# Fitting a minibinder to an 8-oxo-dGTP diphosphatase

A loop glutamate lies amid this binding site, between a helical face and a patch of strands. It belongs to the target, 8-oxo-dGTP diphosphatase from Cytophagia, which is paired here with a 94-residue minibinder. All structures and outcomes are computed, not measured experimentally.

Target sequence: MAIPPESSKKIVVVPCAIFEKDGCVFSAQRKEGMSLALKWEFPGGKVDEGETEIEALHREIMEELSVEIEIGVRLEPAYKEDPNRIICLVPYVCRMLTSPIVLTEHQQYKWVRLEEVHKLDWAEADLEVIETFLHYLDVSKLRRHKTKLKC

Starting binder: QEEEEDYSDEILRVYELLKRAAAEKGLEEEMSEIVEEIFEDEENELTQAMYLIRLLRAIERNPTPEGLREFLERFRRKRAIEEEIERLQREEQQ

Predicted starting complex, target first:
Amino acid sequence: MAIPPESSKKIVVVPCAIFEKDGCVFSAQRKEGMSLALKWEFPGGKVDEGETEIEALHREIMEELSVEIEIGVRLEPAYKEDPNRIICLVPYVCRMLTSPIVLTEHQQYKWVRLEEVHKLDWAEADLEVIETFLHYLDVSKLRRHKTKLKC
Amino acid sequence: QEEEEDYSDEILRVYELLKRAAAEKGLEEEMSEIVEEIFEDEENELTQAMYLIRLLRAIERNPTPEGLREFLERFRRKRAIEEEIERLQREEQQ
């Protein structure tokens, strides 16, 4: 029995925030009892009915980290295809405007050095976001004129 | 929505690096074909620059025609997913 894919497939948009400070990126660890339990992720969440990606990201970060943010550049999404849905993990380069960070839904957080980022146990889709962000940093270095990429 | 960032200088600089890297490995034709496809399929300049950097890293990691073929297959798969999303969104609006 074949299931027609186009009649049942949903698009799930999940904006997330990348915070970089002093060569480190912010990561939060999912709690036990959640899907992808104990995996590390960039914080964010699903867009609700009637929201934009930006509105959802502000809401989710306030709910999860208790901070106000400035949302910057939107990076290329990471896609995960399941039989019933396509998940679009949409990264935004962000800056925290307030402190302290107070977690409500995650077990813990860490500012991890970029050169050690691969040592965390990231959720699968977030691994692609890391790669995208590193390439974005490479583009940013080119804007300074004097920075050369290592071949 | 504002996309006010111009990345044309970055694109040119990465392309020059790509040409040099590909020439050193004898992969100029393979590299050129992939670059053409990126520019044909992607309109956003930041995304174009980022794909060119990804290609440069792919050449550094695996400087073979097979390595570039793997890169192109990954690029095409991502494009196919994006096209499917666009199709589903059009159906939702109807």
């Amino acid at each position: 029995m074949a299931i027609p894919p186009e009649s049942s497939k949903k698009i799930v948009v999940v904006p997330c925030a990348i915070f970089e400070k002093d060569g480190c990126v912010f990561s939060a660890q999912r709690k036990e009892g959640m899907s992808l339990a104990l995996k590390w992720e960039f914080p964010g969440g699903k867009v609700d009915e009637g929201e934009t990606e930006i509105e959802a990201l502000h809401r989710e970060i306030m709910e999860e980290l208790s901070v106000e943010i400035e949302i910057g550049v939107r990076l290329e999404p990471a896609y995960k295809e399941d039989p019933n849905r396509i998940i679009c993990l949409v990264p935004y380069v962000c800056r925290m405007l307030t402190s302290p960070i107070v977690l409500t839904e995650h077990q813990q957080y860490k500012w991890v050095r970029l050169e050690e980022v691969h040592k965390l146990d990231w959720a699968e889709a977030d691994l692609e976001v890391i790669e995208t962000f590193l390439h974005y940093l490479d583009v940013s270095k080119l804007r300074r004129h004097k920075t050369k990429l290592k071949c | 929505q504002e996309e006010e960032e111009d990345y044309s200088d970055e694109i040119l600089r990465v392309y020059e690096l790509l040409k040099r890297a590909a020439a050193e490995k004898g992969l100029e034709e393979e590299m050129s074909e992939i670059v053409e496809e990126i520019f044909e399929d992607e309109e956003n300049e930041l995304t174009q620059a980022m794909y060119l950097i990804r290609l440069l890293r792919a050449i550094e990691r695996n400087p073979t025609p097979e390595g570039l073929r793997e890169f192109l297959e990954r690029f095409r798969r991502k494009r196919a997913i994006e096209e499917e999303i666009e199709r589903l969104q059009r159906e939702e609006q109807q």

Each step mutates the reference, the best binder so far, and is compared with it. Mutations carry forward only when a variant becomes the reference.

## The rims of the site

Problem: Binder Leu88 rests against target Lys9 and Ile11, while binder Glu91 grazes target Glu6. Should mutating leucine 88 to tyrosine and glutamate 91 to serine make binding worse?

Solution: Yes, it is predicted to be worse. The tyrosine adds target Lys10, but the serine makes no lasting contact and binder Gln89 leaves target Ile11. The larger ring may disturb neighbouring packing.

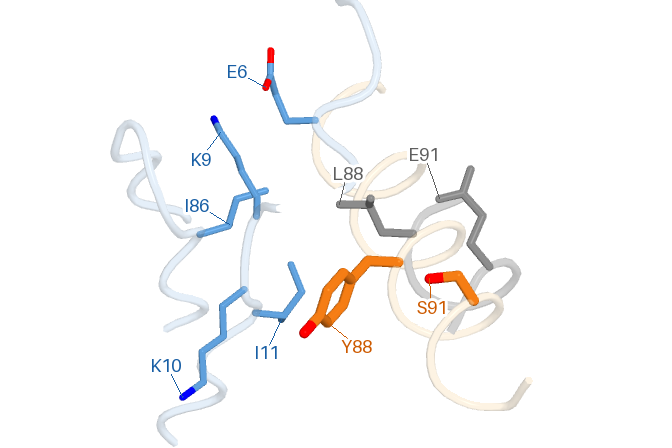
Leucine 88 to tyrosine and glutamate 91 to serine, with old side chains gray, new ones orange, and target Glu6, Lys9, Lys10 and Ile11 blue. Dashes in these pictures mark polar contacts in a single prediction; only those that persist from model to model count as bonds in the text.

Problem: Binder Leu46 touches target Tyr136 and Val139, and binder Gln89 touches target Ile11. How would leucine 46 to isoleucine and glutamine 89 to glutamate change the interaction?

Solution: They would greatly weaken it, by prediction. The isoleucine keeps only target Tyr136, and the glutamate sits near target Glu53. Lost hydrophobic contact and charge repulsion may both contribute.

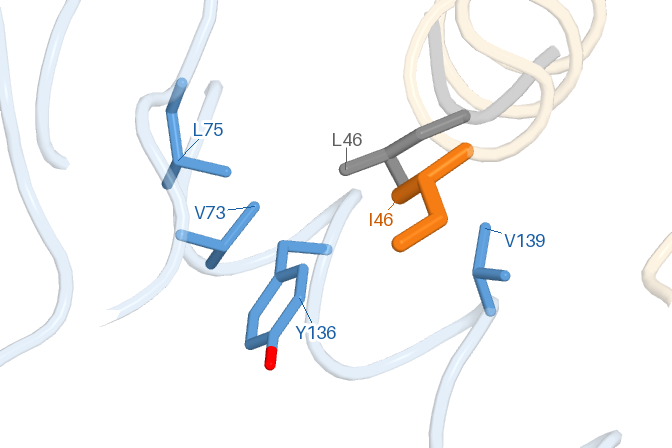
Leucine 46 to isoleucine, beside target Val73, Leu75, Tyr136 and Val139.

Problem: Binder Glu5 brushes target Arg143; binder Leu17 and Glu60 have no regular partners. With glutamate 5 to aspartate, leucine 17 to lysine and glutamate 60 to isoleucine, is the variant expected to keep, gain or lose binding?

Solution: It is expected to lose binding. The aspartate and lysine only skim the target, but the binder shifts, breaking hydrogen bonds to target Pro77 and Tyr79, which may explain the loss.

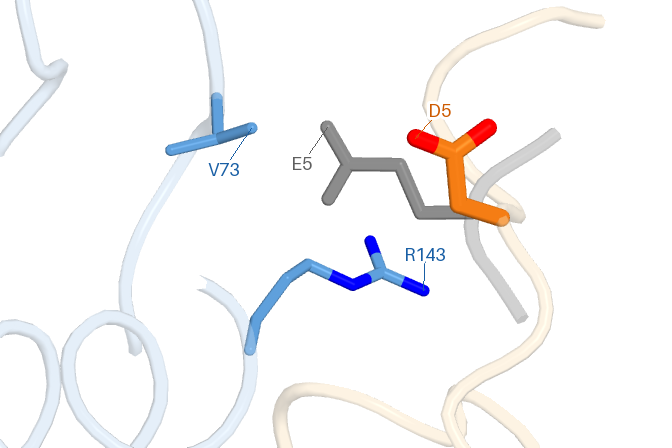
Glutamate 5 to aspartate, with target Val73 and Arg143.

## Around the target's glutamates

Problem: Binder Tyr51, on helix 3, hydrogen-bonds to the target's central Glu76; binder Glu84, on helix 4, grazes target Ile86. Is a variant with tyrosine 51 to tryptophan and glutamate 84 to arginine better, worse or the same?

Solution: Better in predicted binding, so it becomes the reference. The tryptophan lies against target Glu76. The arginine forms salt bridges with target Glu6 and Glu81, despite target Lys9 nearby, and binder Arg87 also pairs with that Glu6. Reversing the charge plausibly suits this acidic spot, though neither mutation is tested alone.

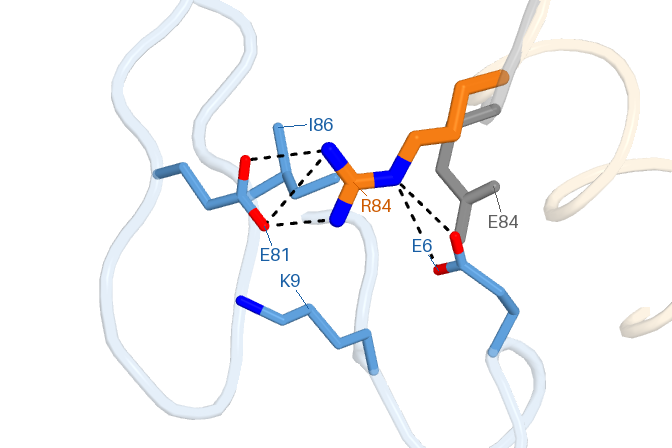
Glutamate 84 to arginine, among target Glu6, Lys9, Glu81 and Ile86.

Problem: Binder Lys78 bridges target Glu76 and Glu128, touches target Tyr79 and hydrogen-bonds to the target's Pro77 backbone; binder Arg87 pairs with target Glu6. Do lysine 78 to phenylalanine and arginine 87 to glutamine cost affinity?

Solution: Yes, computed affinity falls. The phenylalanine merely leans on target Glu76, and both the glutamine and binder Arg84 release target Glu6. Neutral side chains probably cannot replace these charge pairs.

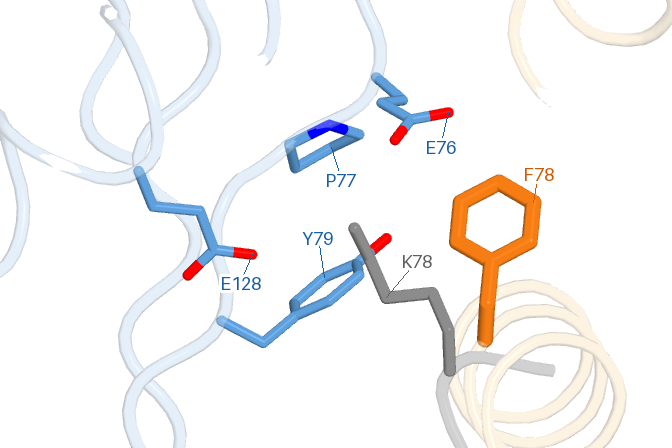
Lysine 78 to phenylalanine, with target Glu76, Pro77, Tyr79 and Glu128.

## The target's C-terminal region

Problem: Binder Glu5 now pairs with target Arg143, binder Ala49 touches target Val139, and binder Glu92 skims target Lys10 and Ile11. Are glutamate 5 to leucine, alanine 49 to methionine and glutamate 92 to aspartate favourable or unfavourable together?

Solution: Unfavourable for modelled binding. The methionine additionally reaches target Leu142, but the other two disengage. Binder Glu10 also leaves target Val139, so crowding may compound the lost salt bridge.

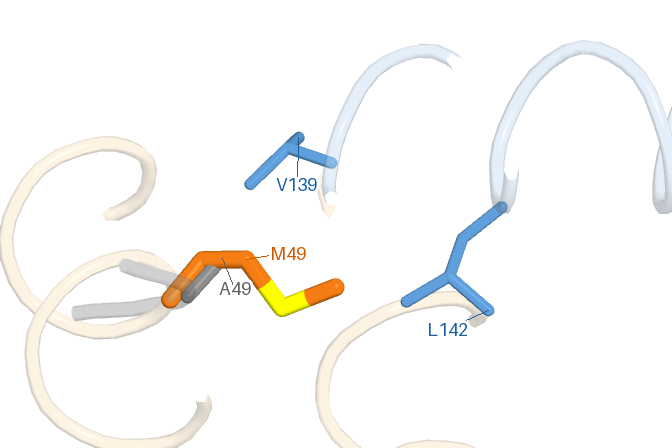
Alanine 49 to methionine, beside target Val139 and Leu142.

Problem: Binder Glu3 has no stable contact, while binder Asp9 pairs with target Lys146. Should glutamate 3 to asparagine and aspartate 9 to glutamate make binding worse?

Solution: No, it is predicted to stay about the same, and the reference stands. The new glutamate hardly reaches target Lys146, suggesting that this peripheral salt bridge matters little.

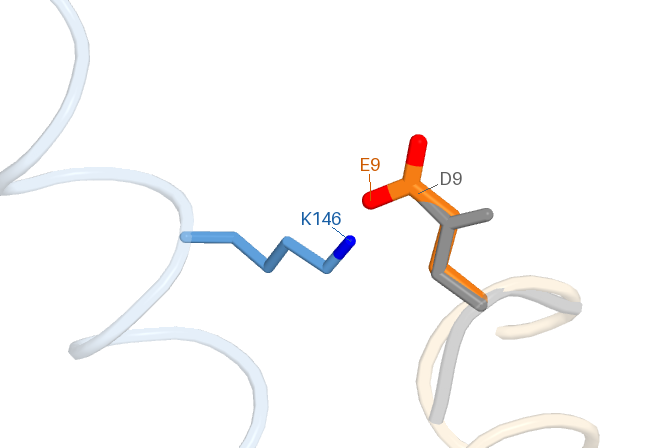
Aspartate 9 to glutamate, near target Lys146.

## The central loop, the strands and their flanks

Problem: Binder Arg13 touches target Leu142 and hydrogen-bonds to its backbone, binder Glu43 has no target partner, and binder Lys78 bridges target Glu76 and Glu128. How would arginine 13 to alanine, glutamate 43 to lysine and lysine 78 to histidine change the interaction?

Solution: They are predicted to weaken it. The binder shifts, the histidine retains only target Tyr79, and neither other newcomer engages. Shorter, largely uncharged side chains at binder positions 13 and 78 probably cannot sustain the polar links.

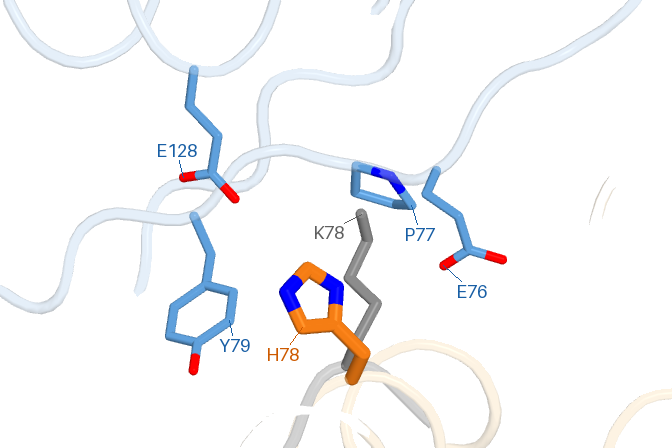
Lysine 78 to histidine, with the old binder overlaid on the new pose, near target Glu76, Pro77, Tyr79 and Glu128.

Problem: Binder Asp9 pairs with target Lys146, and binder Ile85 nestles among target Ile11, Tyr79, Ile86 and Cys88. With aspartate 9 to glutamate and isoleucine 85 to leucine, should the variant keep, gain or lose binding?

Solution: A large loss is expected. The glutamate touches target Lys146, but the leucine only grazes target Ile11 and Cys88. Since the same glutamate is tolerated in an earlier step, the likelier cause is leucine's different branching, which seems to fit these strands poorly.

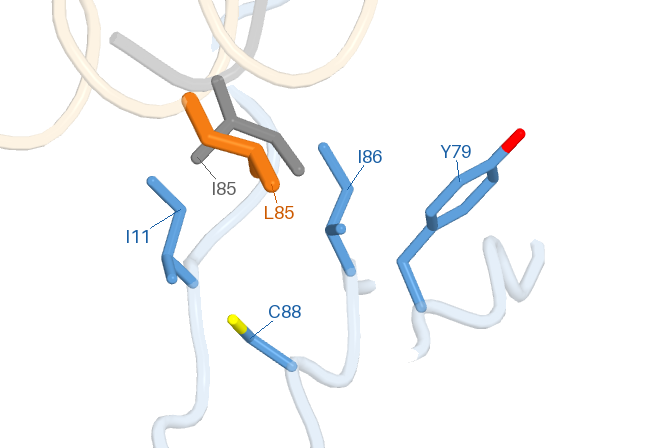
Isoleucine 85 to leucine, among target Ile11, Tyr79, Ile86 and Cys88.

Problem: Binder Tyr7 covers target Val139 and Arg143, binder Arg84 bridges target Glu6 and Glu81, and binder Glu92 skims target Lys10 and Ile11. Does a variant with tyrosine 7 to leucine, arginine 84 to lysine and glutamate 92 to methionine lose affinity?

Solution: Yes, predicted affinity drops. The leucine just brushes target Arg143, the lysine keeps target Glu81 but loses Glu6, and the methionine finds no partner. Both the ring's breadth and arginine's reach may matter.

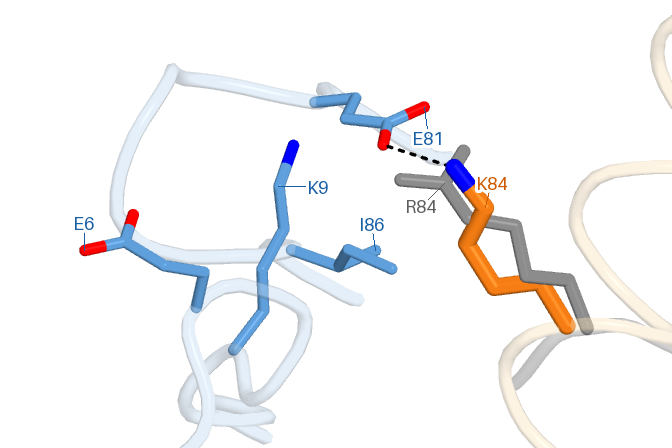
Arginine 84 to lysine, with target Glu6, Lys9, Glu81 and Ile86.

## The helical face

Problem: Binder Tyr7 and Arg13 together cover target Val139, Leu142 and Arg143. Do tyrosine 7 to aspartate and arginine 13 to tryptophan cost affinity?

Solution: Yes, the computed loss is large. Neither replacement holds onto the target, binder Asp6 loses its backbone hydrogen bond to target Arg143, and binder Glu10 leaves target Val139 and Leu142. This end of the interface appears to loosen.

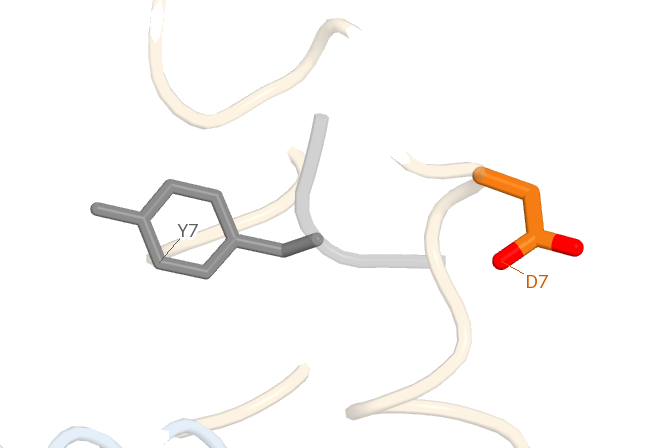
Tyrosine 7 to aspartate, with the old binder overlaid on the new pose and no target residue near enough to draw.

Problem: Binder Met50, on helix 3, touches target Thr132, His135 and Tyr136; binder Leu12 and Glu70 lack lasting contacts. Are leucine 12 to glutamate, methionine 50 to isoleucine and glutamate 70 to arginine favourable or unfavourable together?

Solution: Favourable for predicted binding, and this variant becomes the reference. The isoleucine keeps target His135 and Tyr136, while the other two remain unengaged. Binder Thr47 and Arg54 settle against target Glu76 and Glu131, respectively. A compact side chain may seat the helix better, but the contacts do not clearly explain the gain.

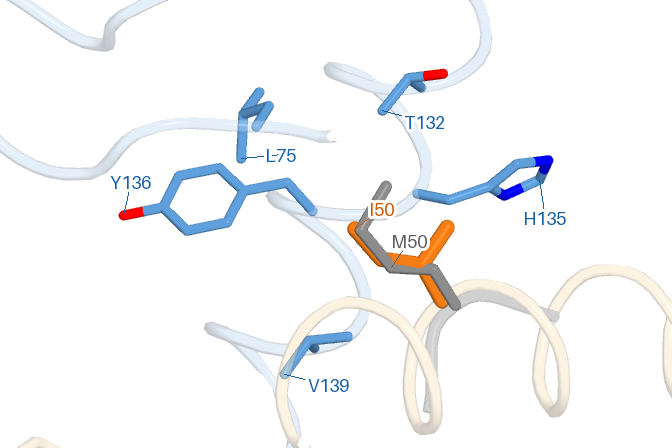
Methionine 50 to isoleucine, beside target Thr132, His135 and Tyr136.

## Around target Glu76 and Tyr79

Problem: Binder Glu3 has no target partner, and binder Thr47 touches target Glu76. Should glutamate 3 to asparagine and threonine 47 to isoleucine make binding worse?

Solution: No, modelled binding is about the same, so the reference stays. The isoleucine still touches target Glu76, which loses its salt bridge to binder Lys78. Added packing against target Ile11 and Cys88 may compensate.

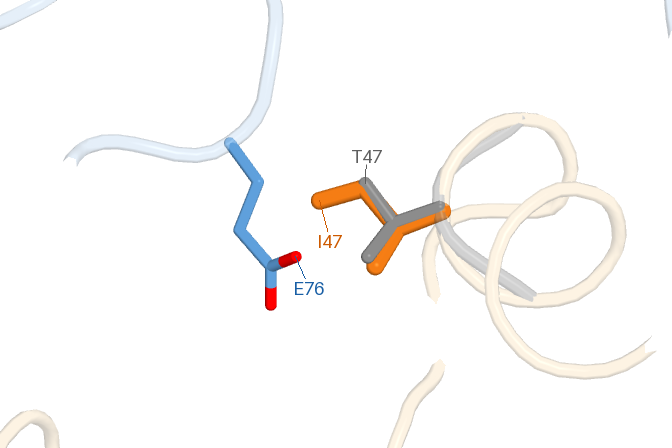
Threonine 47 to isoleucine, beside target Glu76.

Problem: Along helix 4, binder Ile81 touches target Tyr79, binder Ile85 meets target Ile11, Tyr79 and Ile86, and binder Leu88 now touches target Ser7. How would isoleucine 81 to leucine, isoleucine 85 to phenylalanine and leucine 88 to isoleucine change the interaction?

Solution: Little change is predicted, and the reference holds. The phenylalanine spans target Ile11, Val13, Tyr79 and Cys88, keeping the strands covered; the leucine retains target Tyr79 and the isoleucine reaches target Ile11. Lost polar links to target Glu76 and Tyr79 may offset this packing.

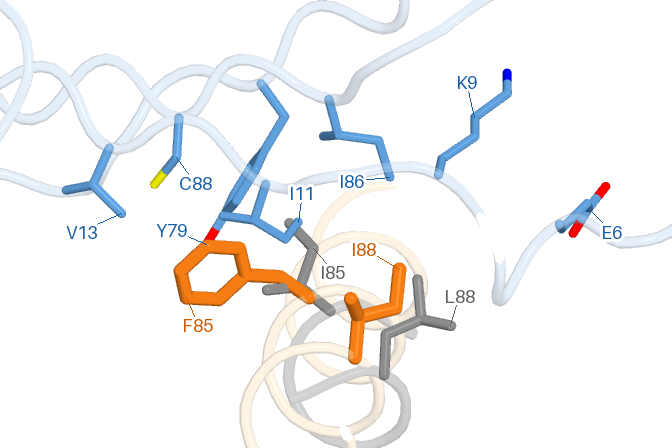
Isoleucine 85 to phenylalanine and leucine 88 to isoleucine, with target Ile11, Val13, Tyr79 and Cys88.

Problem: Binder Leu17 lacks a regular contact, binder Arg74 pairs with target Glu131, and binder Ile81 touches target Tyr79. With leucine 17 to valine, arginine 74 to asparagine and isoleucine 81 to leucine, should the variant keep, gain or lose binding?

Solution: It is expected to keep it, without replacing the reference. Only the leucine engages, again at target Tyr79. The lost salt bridge may be dispensable because binder Arg54 also pairs with target Glu131.

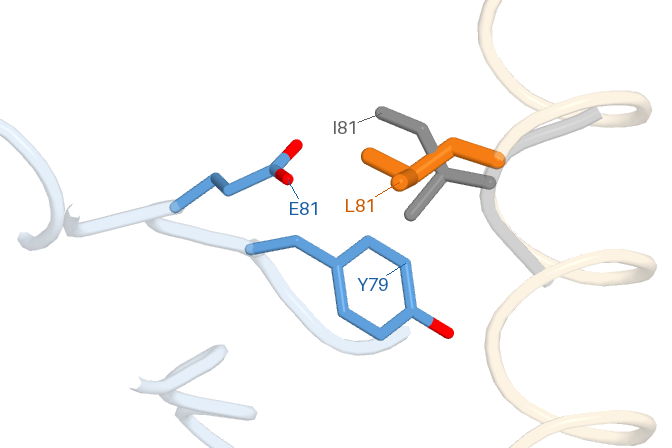
Isoleucine 81 to leucine, near target Tyr79 and Glu81.

## The whole interface

The best design, predicted to bind far better than the start, carries leucine 12 to glutamate, methionine 50 to isoleucine, tyrosine 51 to tryptophan, glutamate 70 to arginine and glutamate 84 to arginine.

Final binder: QEEEEDYSDEIERVYELLKRAAAEKGLEEEMSEIVEEIFEDEENELTQAIWLIRLLRAIERNPTPEGLRRFLERFRRKRAIEERIERLQREEQQ

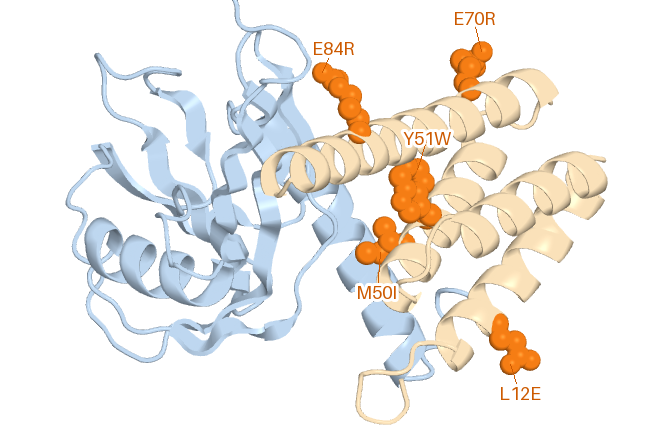
The final complex, with the target pale blue, the binder pale orange and side chains that differ from the start as orange spheres.

The predictions favour long, positive side chains facing the target's acids: binder Lys78 at target Glu76 and Glu128, and binder Arg84 at target Glu6 and Glu81. Binder Arg54 and Arg57 fit this pattern but are untested. On the helical face, the favoured binder has aromatic Tyr7, hydrogen-bonding Arg13, small Ala49 and compact, hydrophobic Ile50, with Trp51 against the central loop. Over the strands, binder position 85 calls for a well-fitting hydrophobic residue, either isoleucine or, alongside neighbouring changes, phenylalanine.

Because the mutations come in groups, these preferences are inferences. The predictions argue against leucine at binder position 85, neutralising Lys78, replacing Tyr7 or Arg13, and placing an acid at position 89 near target Glu53.